A series of nanobody variants against a YdhG-like domain-containing protein

The starting design was a nanobody modelled against strands and loops of a YdhG-like domain-containing protein from Actinomycetes. All structures and binding outcomes here were computed, and none was tested by experiment.

Target sequence: MATVDEFLDSLSPREHRAKLEEILNWVARTWPEMELVVKWNQPMFLHHGTFIIGFSAFPKNIAVAPEPALIDRMRGDIEASGYTTTQRLFRIGWTDPIDYSLLTRIIETQISEKATVTTLWRP

Starting design: EVQLVESGGGLVQPGGSLTLSCAASGFTDSDTNLAWYRQAPGKKRELVAFIISSGKTTYMDSVKGRFTISRDNAKNSVYLQMNSLRAEDTAVYYCAAWDPDAFQESWGQGTLVTVSS

Predicted structure:
């Protein structure tokens, strides 16, 4: 039921709202074929019904979720950009620069690998 | 690992009330988002009610004013109070949880609610 605007309005301080809005707008502009939805109060980008990348807000960072299989393959690149990783997420600190080149590679890899996937998550 | 166990389903007459409960394990904090979904025969599963960690709630239109979602973080539980039940509320009701730290959803096995005279 939540909208993207409702998600953004829930963020505090206004600097966190602005940073997350910047990322979401950039993704939406760059891949207009993807659908931005709010699921579980989290923004998620879908490509023809399959999940590509999602975002969460925590007090100390943005968490970026491109699925564990991608994290496993690209962990070295993600960490070289200065971001910490878990099994399922990587973290962009609220004051960290956003590595748009990394995000582009991640999103395009997800779109390519999931081109024939018809389920929300990787099988 | 998050596990969700629903209880409280049953047969109830129209206009009656029922409380569904869901015990959650594997969570250690209040950051989790919790929801009730339902699925009637031949229909897709639909969101009934949603409660985020701050306590903000959202309801599908057809249940507003009749159903109340609540959470008890000390007991790691979520509840759905269902009042003024109608035949169209008949469904299997599922407890669901979202762990933002794992970016992962978890589902219970469901509890059947039948509203019939």
């Amino acid at each position: 039921m939540a909208t993207v605007d409702e998600f953004l309005d829930s963020l505090s301080p206004r600097e966190h709202r602005a940073k997350l809005e910047e990322i979401l707008n950039w993704v939406a502009r760059t891949w207009p074929e993807m659908e931005l939805v709010v699921k579980w109060n989290q923004p998620m980008f879908l490509h023809h019904g399959t999940f590509i990348i999602g975002f969460s807000a925590f007090p100390k960072n943005i968490a970026v979720a491109p699925e564990p299989a991608l994290i496993d393959r690209m962990r070295g690149d993600i960490e070289a950009s200065g971001y910490t990783t878990t099994q399922r997420l990587f973290r962009i600190g609220w004051t960290d620069p956003i590595d748009y080149s990394l995000l582009t590679r991640i999103i395009e890899t997800q779109i390519s690998e999931k081109a024939t996937v018809t389920t929300l998550w990787r099988p | 690992e998050v596990q969700l166990v629903e209880s409280g389903g049953g047969l109830v007459q129209p206009g009656g009330s029922l409380t569904l409960s869901c015990a959650a394990s594997g969570f250690t904090d209040s950051d989790t988002n919790l929801a009730w979904y339902r699925q009637a025969p031949g229909k897709k599963r639909e969101l009934v009610a949603f409660i985020i960690s701050s306590g903000k709630t959202t309801y599908m239109d057809s249940v507003k004013g009749r159903f109340t979602i609540s959470r008890d973080n000390a007991k790691n539980s979520v509840y759905l109070q269902m009042n003024s039940l109608r035949a169209e509320d008949t469904a299997v009701y599922y407890c669901a949880a979202w762990d933002p730290d794992a970016f992962q959803e978890s589902w219970g096995q469901g509890t059947l609610v039948t509203v019939s005279s």

Numbering is sequential along each chain, and residues belong to the binder unless assigned to the target. Ala35, Tyr37, Phe50, Ala96, Trp98 and Glu105 surrounded target Trp40, whose backbone formed a hydrogen bond with Asn33. In CDR3, Phe103 lay against a largely nonpolar patch, while Pro100 and Asp101 met target Phe58. Each step mutated the best design so far, called the reference, and only improvements were carried forward.

Step 1 combined Asp101→Arg and Phe103→Leu in CDR3. Asp101 had touched target Phe58, and Phe103 target Met44, Phe51, Gly54, Ala65, Leu89 and Trp121. The pair seemed strongly unfavorable to predicted binding. No reliable pose emerged, and either the charge reversal or the loss of the ring could have been responsible.

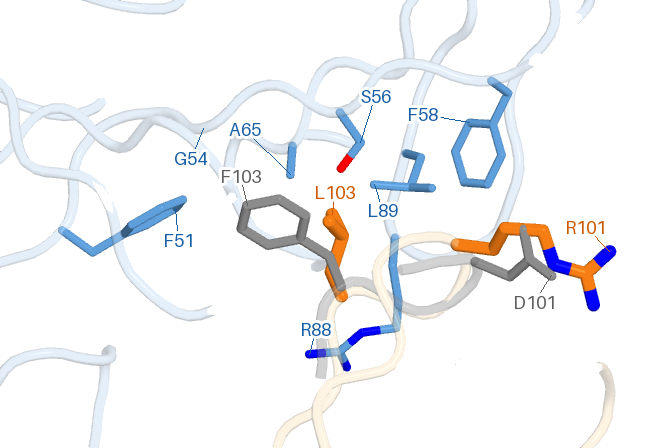
Asp101→Arg and Phe103→Leu overlaid on the earlier pose, with old side chains gray, new ones orange and target residues, including Phe51, Phe58 and Leu89, blue. Dashes in these pictures mark polar contacts in a single prediction; only those that persist from model to model count as bonds in the text.

Step 2 paired Asn33→Lys in CDR1 with Ala96→Trp in CDR3, replacing two neighbors of target Trp40. The predicted effect on binding was unfavorable. The binder could not be placed with confidence, perhaps because larger side chains crowded the target's indole ring.

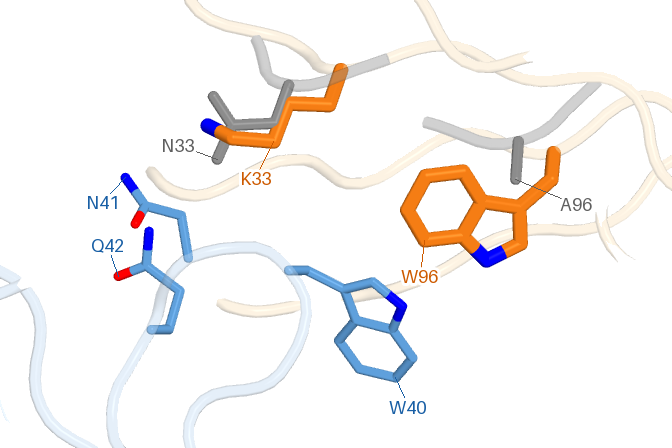
Asn33→Lys and Ala96→Trp beside target Trp40, Asn41 and Gln42.

Step 3 introduced Asp31→Ile at a CDR1 position without persistent target contact. Carrying it, the modelled complex appeared more stable, and this variant became the reference. Ile31 made no lasting contact either. Asn33 gained packing on target Trp40 and Phe103 on target Phe55, while other contacts lapsed, including the hydrogen bond between Glu105 and target Trp40. These shifts did not clearly explain the gain.

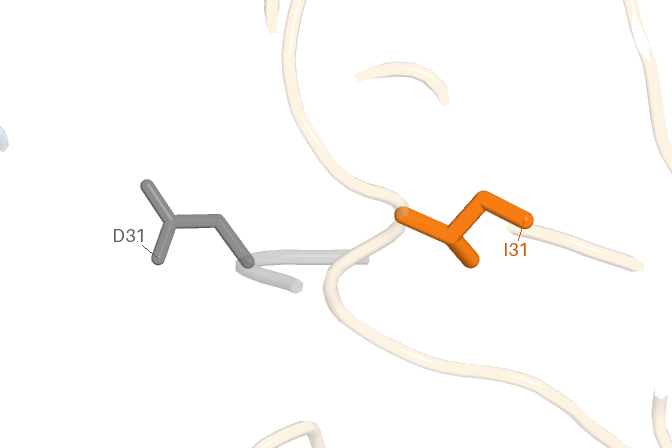
Asp31→Ile, with the old binder overlaid on the new pose and no target residue nearby.

Step 4 made Asn33→Phe, replacing a residue that both packed against target Trp40 and bonded to its backbone. The mutation seemed unfavorable to predicted binding. Phe33 touched target Trp40 and Asn41 without the hydrogen bond, and Ala35, Tyr37 and Phe50 all lost contact with target Trp40. The new ring may have displaced that tryptophan from its cradle.

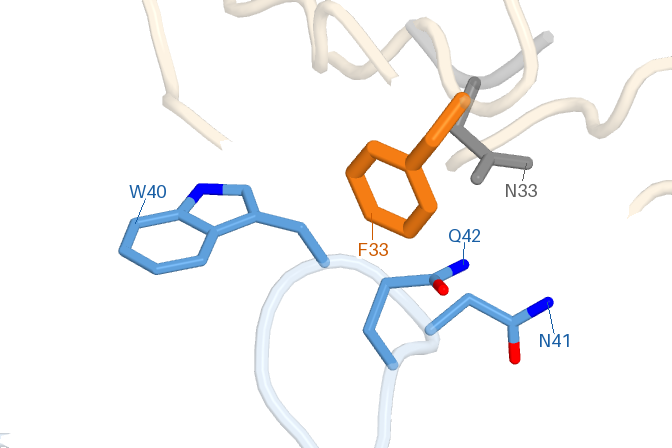
Asn33→Phe beside target Trp40, Asn41 and Gln42.

Step 5 combined Asp29→Phe in CDR1 with Trp98→Phe in CDR3. Asp29 had no regular target partner, whereas Trp98 lay against target Trp40, Gln42 and Met44. The computed effect on binding was strongly favorable, and both mutations entered the reference. Phe29 made no lasting contact, while Phe98 kept the old partners and added target Trp121. The Pro100 backbone gained a hydrogen bond to target Ser56 and Asp101 a salt bridge to target Arg91, although Asn33 lost its packing on target Trp40. The smaller ring may have let CDR3 settle closer, but neither mutation was tested alone.

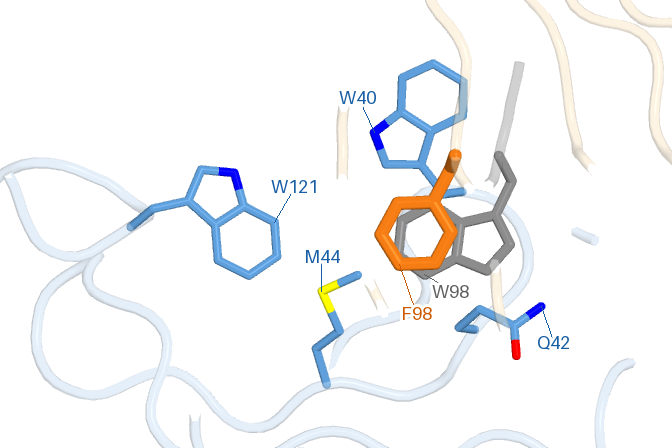
Trp98→Phe among target Trp40, Gln42, Met44 and Trp121.

Step 6 joined Phe50→Tyr in CDR2 to Phe103→Val. Phe50 had touched target Trp40 and Asn41, and Phe103 the patch around target Met44, Phe51 and Ala65. With both mutations, the modelled complex appeared far less stable than the reference and had no dependable pose. Valine may have been too short to cover the patch, though the hydroxyl on Tyr50 could also have interfered.

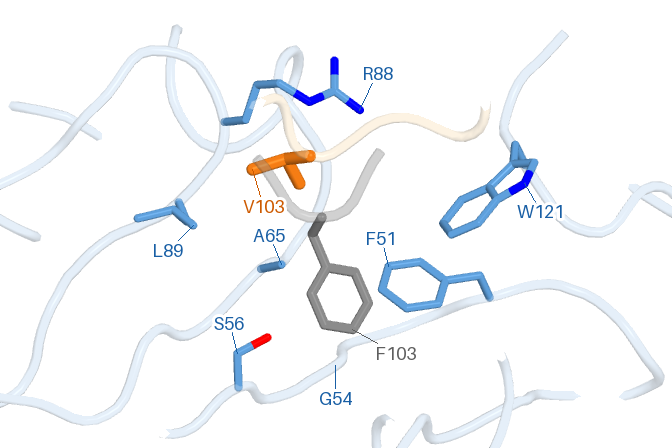
Phe103→Val overlaid on the earlier pose, near target Phe51, Gly54, Ala65 and Trp121.

Step 7 made Phe98→Arg and Phe103→Leu, replacing rings that shared target Gln42, Met44 and Trp121. The pair seemed highly unfavorable to predicted binding. The binder's placement was uncertain, plausibly because burying a charge is costly and leucine lacks a flat aromatic face.

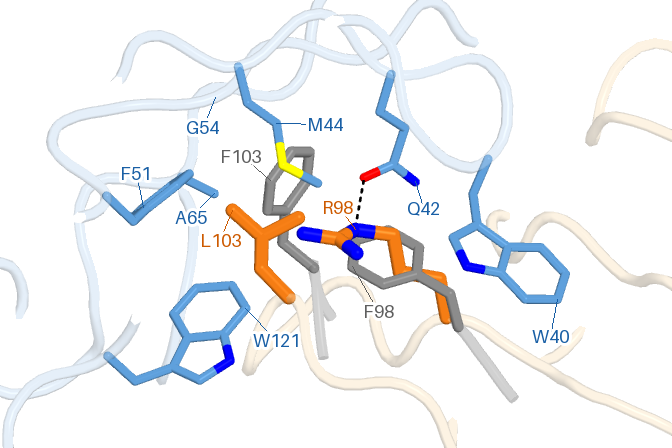
Phe98→Arg and Phe103→Leu near target Trp40, Met44, Phe51 and Trp121.

Step 8 introduced Ala102→Trp in CDR3, where the alanine backbone bonded to target Arg88. The predicted effect on binding was strongly unfavorable, and no convincing pose was found. Although the bond did not involve the side chain, an indole may have been too bulky for the loop conformation that supported it.

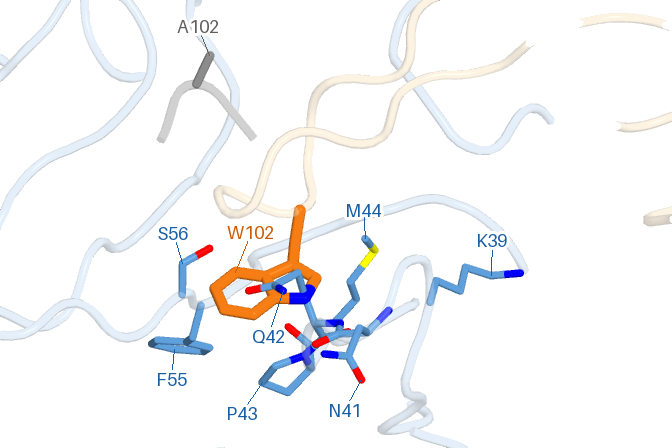
Ala102→Trp overlaid on the earlier pose, near target Gln42, Pro43, Phe55 and Ser56.

Step 9 combined Phe103→Tyr and Glu105→Thr in CDR3. Phe103 had covered the nonpolar patch, while Glu105 touched target Trp40 and Trp121 and hydrogen-bonded to the latter. Carrying these mutations, the modelled complex appeared much less stable. Its geometry was unresolved; a buried tyrosine hydroxyl or the shorter reach of threonine could have accounted for the loss.

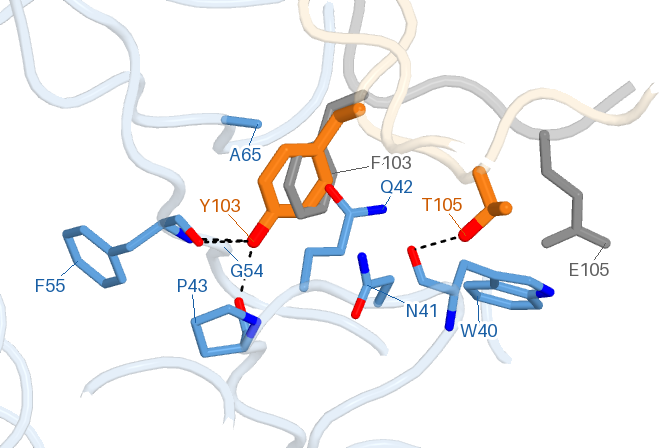
Phe103→Tyr and Glu105→Thr near target Trp40, Gln42, Phe55 and Ala65.

Step 10 paired Ala35→Glu in CDR1 with Phe98→Arg. Both original residues had rested against target Trp40. The mutations seemed very unfavorable to predicted binding and gave no trustworthy pose. Charged groups probably suited the nonpolar surroundings of that tryptophan poorly, consistent with the other Arg98 variant.

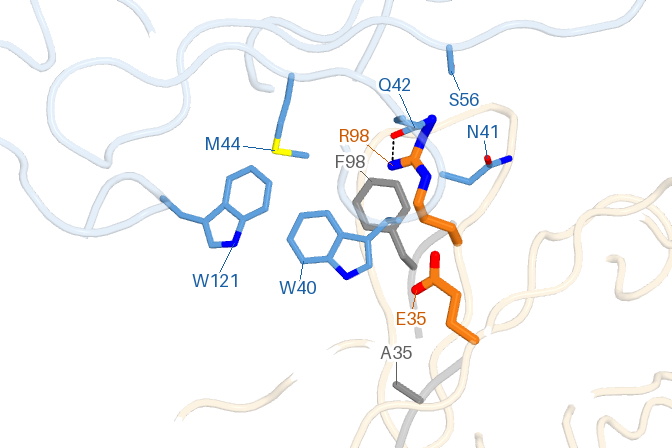
Ala35→Glu and Phe98→Arg near target Trp40, Gln42, Met44 and Trp121.

Step 11 made Asn33→Asp and Gln104→Ile. Asn33 had bonded to the backbone of target Trp40, and Gln104 in CDR3 had leaned on target Arg88. The computed effect on binding was strongly unfavorable, with no well-defined pose. Aspartate lacks the amide donor of asparagine, which may have mattered, but the isoleucine could have contributed too.

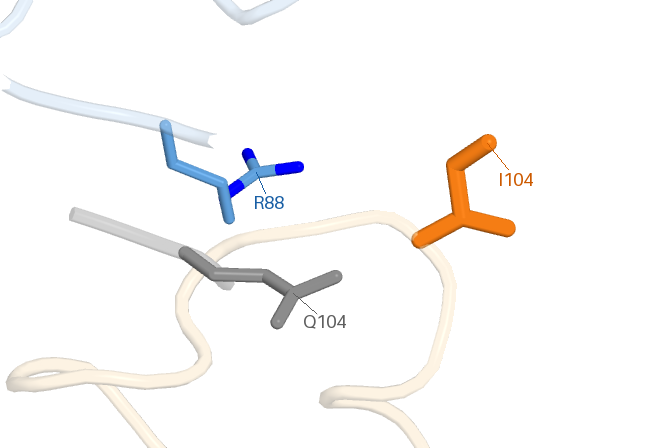
Gln104→Ile overlaid on the earlier pose, beside target Arg88.

Step 12 combined Ile31→Val and Phe98→Tyr. Ile31 had only grazed target Phe58, whereas Phe98 met target Trp40, Gln42, Met44 and Trp121. With this pair, the modelled complex appeared far less stable and could not be reliably positioned. A hydroxyl in the closely packed site at position 98 was a plausible cause, although it was not isolated.

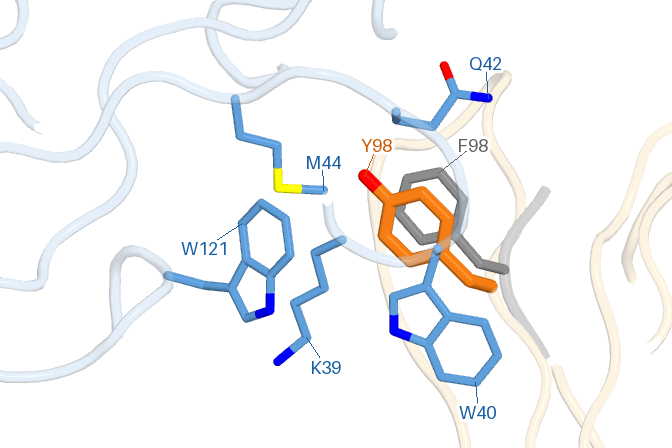
Phe98→Tyr among target Trp40, Gln42, Met44 and Trp121.

Step 13 introduced Thr32→Ser at a CDR1 position with no consistent target contact. The mutation seemed favorable to predicted binding and was kept in the reference. Ser32 also lacked a steady partner, so the contacts did not explain the benefit of removing a methyl group.

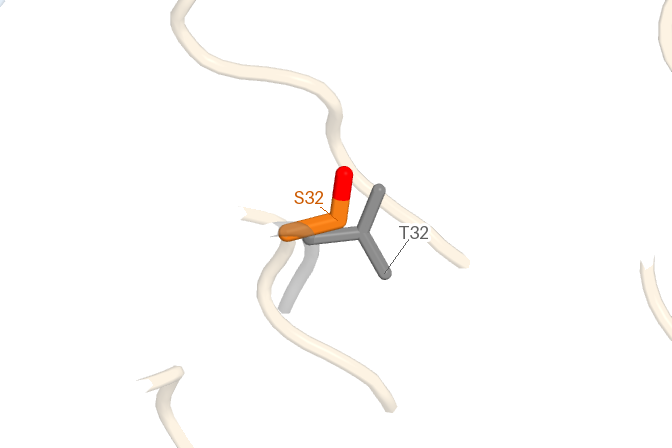
Thr32→Ser, with no target residue close enough to be drawn.

Step 14 made Pro100→Trp in CDR3. The proline had rested on target Phe58, with its backbone bonded to target Ser56. The predicted effect on binding was strongly unfavorable. No credible pose remained, suggesting that the loop depended on the rigidity or compactness of proline.

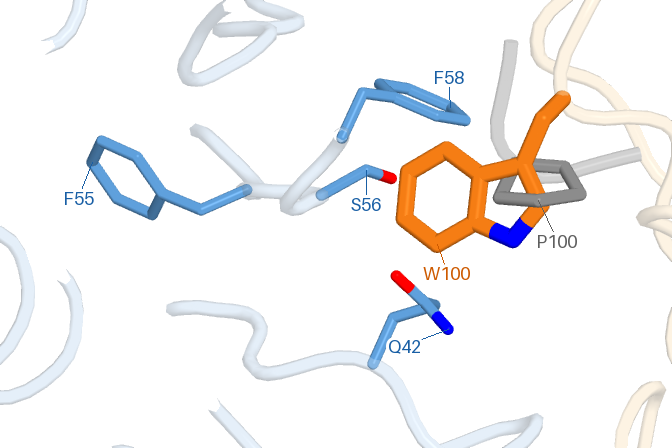
Pro100→Trp overlaid on the earlier pose, near target Gln42, Phe55, Ser56 and Phe58.

Step 15 introduced Phe50→Lys, replacing the CDR2 ring that touched target Trp40 and Asn41. Carrying it, the modelled complex appeared less stable than the reference. Lys50 held no lasting contact, probably because a flexible, charged chain could not replace an aromatic wall beside the tryptophan.

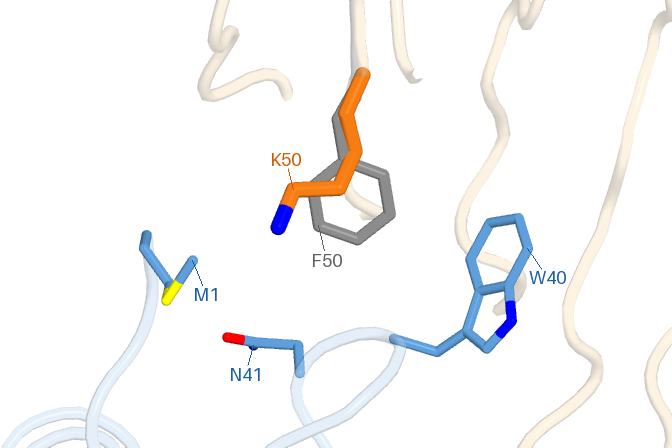
Phe50→Lys near target Met1, Trp40 and Asn41.

Step 16 paired Asn33→Gln and Ala35→Phe in CDR1, where the old residues respectively bonded to and packed against target Trp40. Together they seemed strongly unfavorable to predicted binding. Gln33 bonded to target Asn41 instead. Phe35 touched target Trp40, but Tyr37 and Phe50 no longer did, and Ile52 lost target Asn41. The added bulk may have pushed this target loop outward.

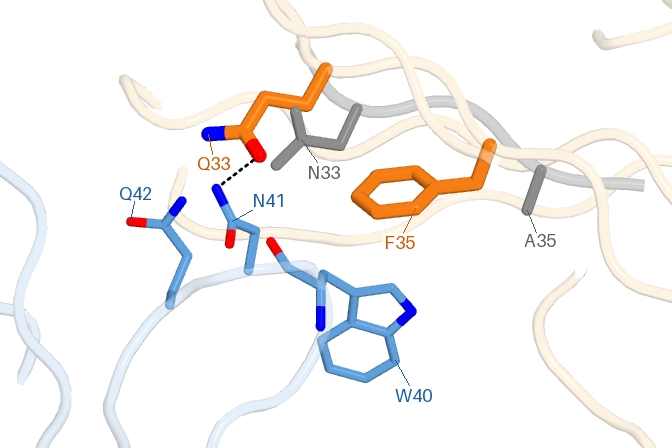
Asn33→Gln and Ala35→Phe beside target Trp40, Asn41 and Gln42.

Step 17 tested Asn33→Phe in the updated reference, where Asn33 still bonded to the backbone of target Trp40. The computed effect on binding was unfavorable. Phe33 packed against target Trp40 and Asn41, but Ile52 lost target Asn41, Phe98 lost target Trp121, and Phe103 lost a backbone hydrogen bond to target Arg88. As in step 4, packing apparently did not compensate for the asparagine's hydrogen bond.

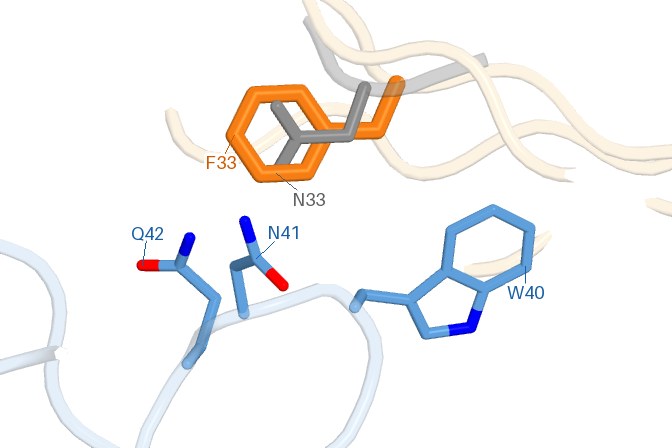
Asn33→Phe with target Trp40, Asn41 and Gln42.

Step 18 combined Asn33→Asp and Asp101→Glu. Asn33 had bonded to target Trp40, while Asp101 touched target Phe58 and formed a salt bridge with target Arg91. Carrying both mutations, the modelled complex appeared far less stable. Asp33 and Glu101 touched target Trp40 and Phe58, respectively, but both polar interactions disappeared, as did the backbone hydrogen bonds of Pro100 and Phe103. Position 33 probably needed a donor, and glutamate may have been too long despite its matching charge.

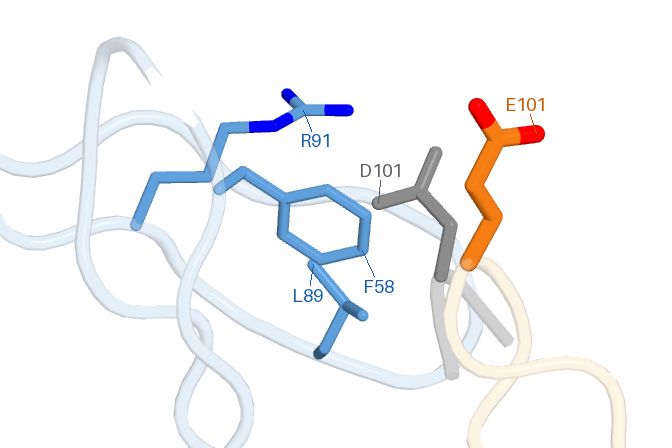
Asp101→Glu near target Phe58, Leu89 and Arg91.

The best design was the reference from step 13, carrying Asp29→Phe, Asp31→Ile, Thr32→Ser and Trp98→Phe. Its predicted binding was far better than that of the start, and its interface was modelled with confidence.

Final design: EVQLVESGGGLVQPGGSLTLSCAASGFTFSISNLAWYRQAPGKKRELVAFIISSGKTTYMDSVKGRFTISRDNAKNSVYLQMNSLRAEDTAVYYCAAFDPDAFQESWGQGTLVTVSS

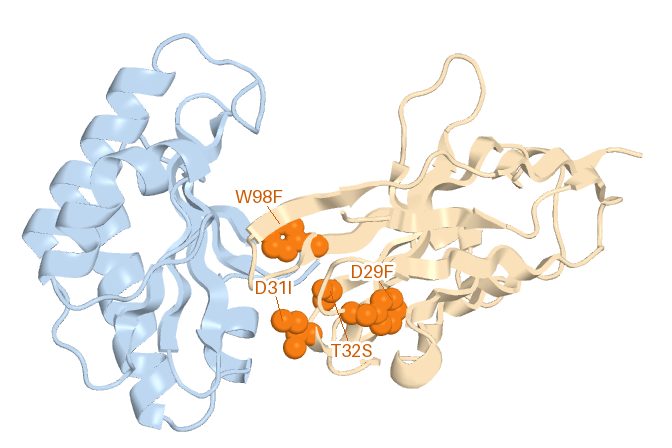
The final complex, with the target pale blue, the binder pale orange and side chains that differ from the start as orange spheres.

Overall, the predictions favored a binder that cradled target Trp40 between small residues at positions 35 and 96 and aromatic rings at 37, 50 and 98, with hydrogen bonds from Asn33 and Glu105. The best variants had phenylalanine at 98 and 103, covering the nonpolar surface around target Met44. Compact Pro100 and Ala102 presented their backbones to target Ser56 and Arg88, and Asp101 paired with target Arg91. Isoleucine at 31 and serine at 32 were preferred for reasons the contacts left unclear. The predictions argued against replacing Asn33 or Phe103, enlarging the small residues, or adding charges or hydroxyls at positions 50, 98 and 103, although much of that evidence came from paired mutations.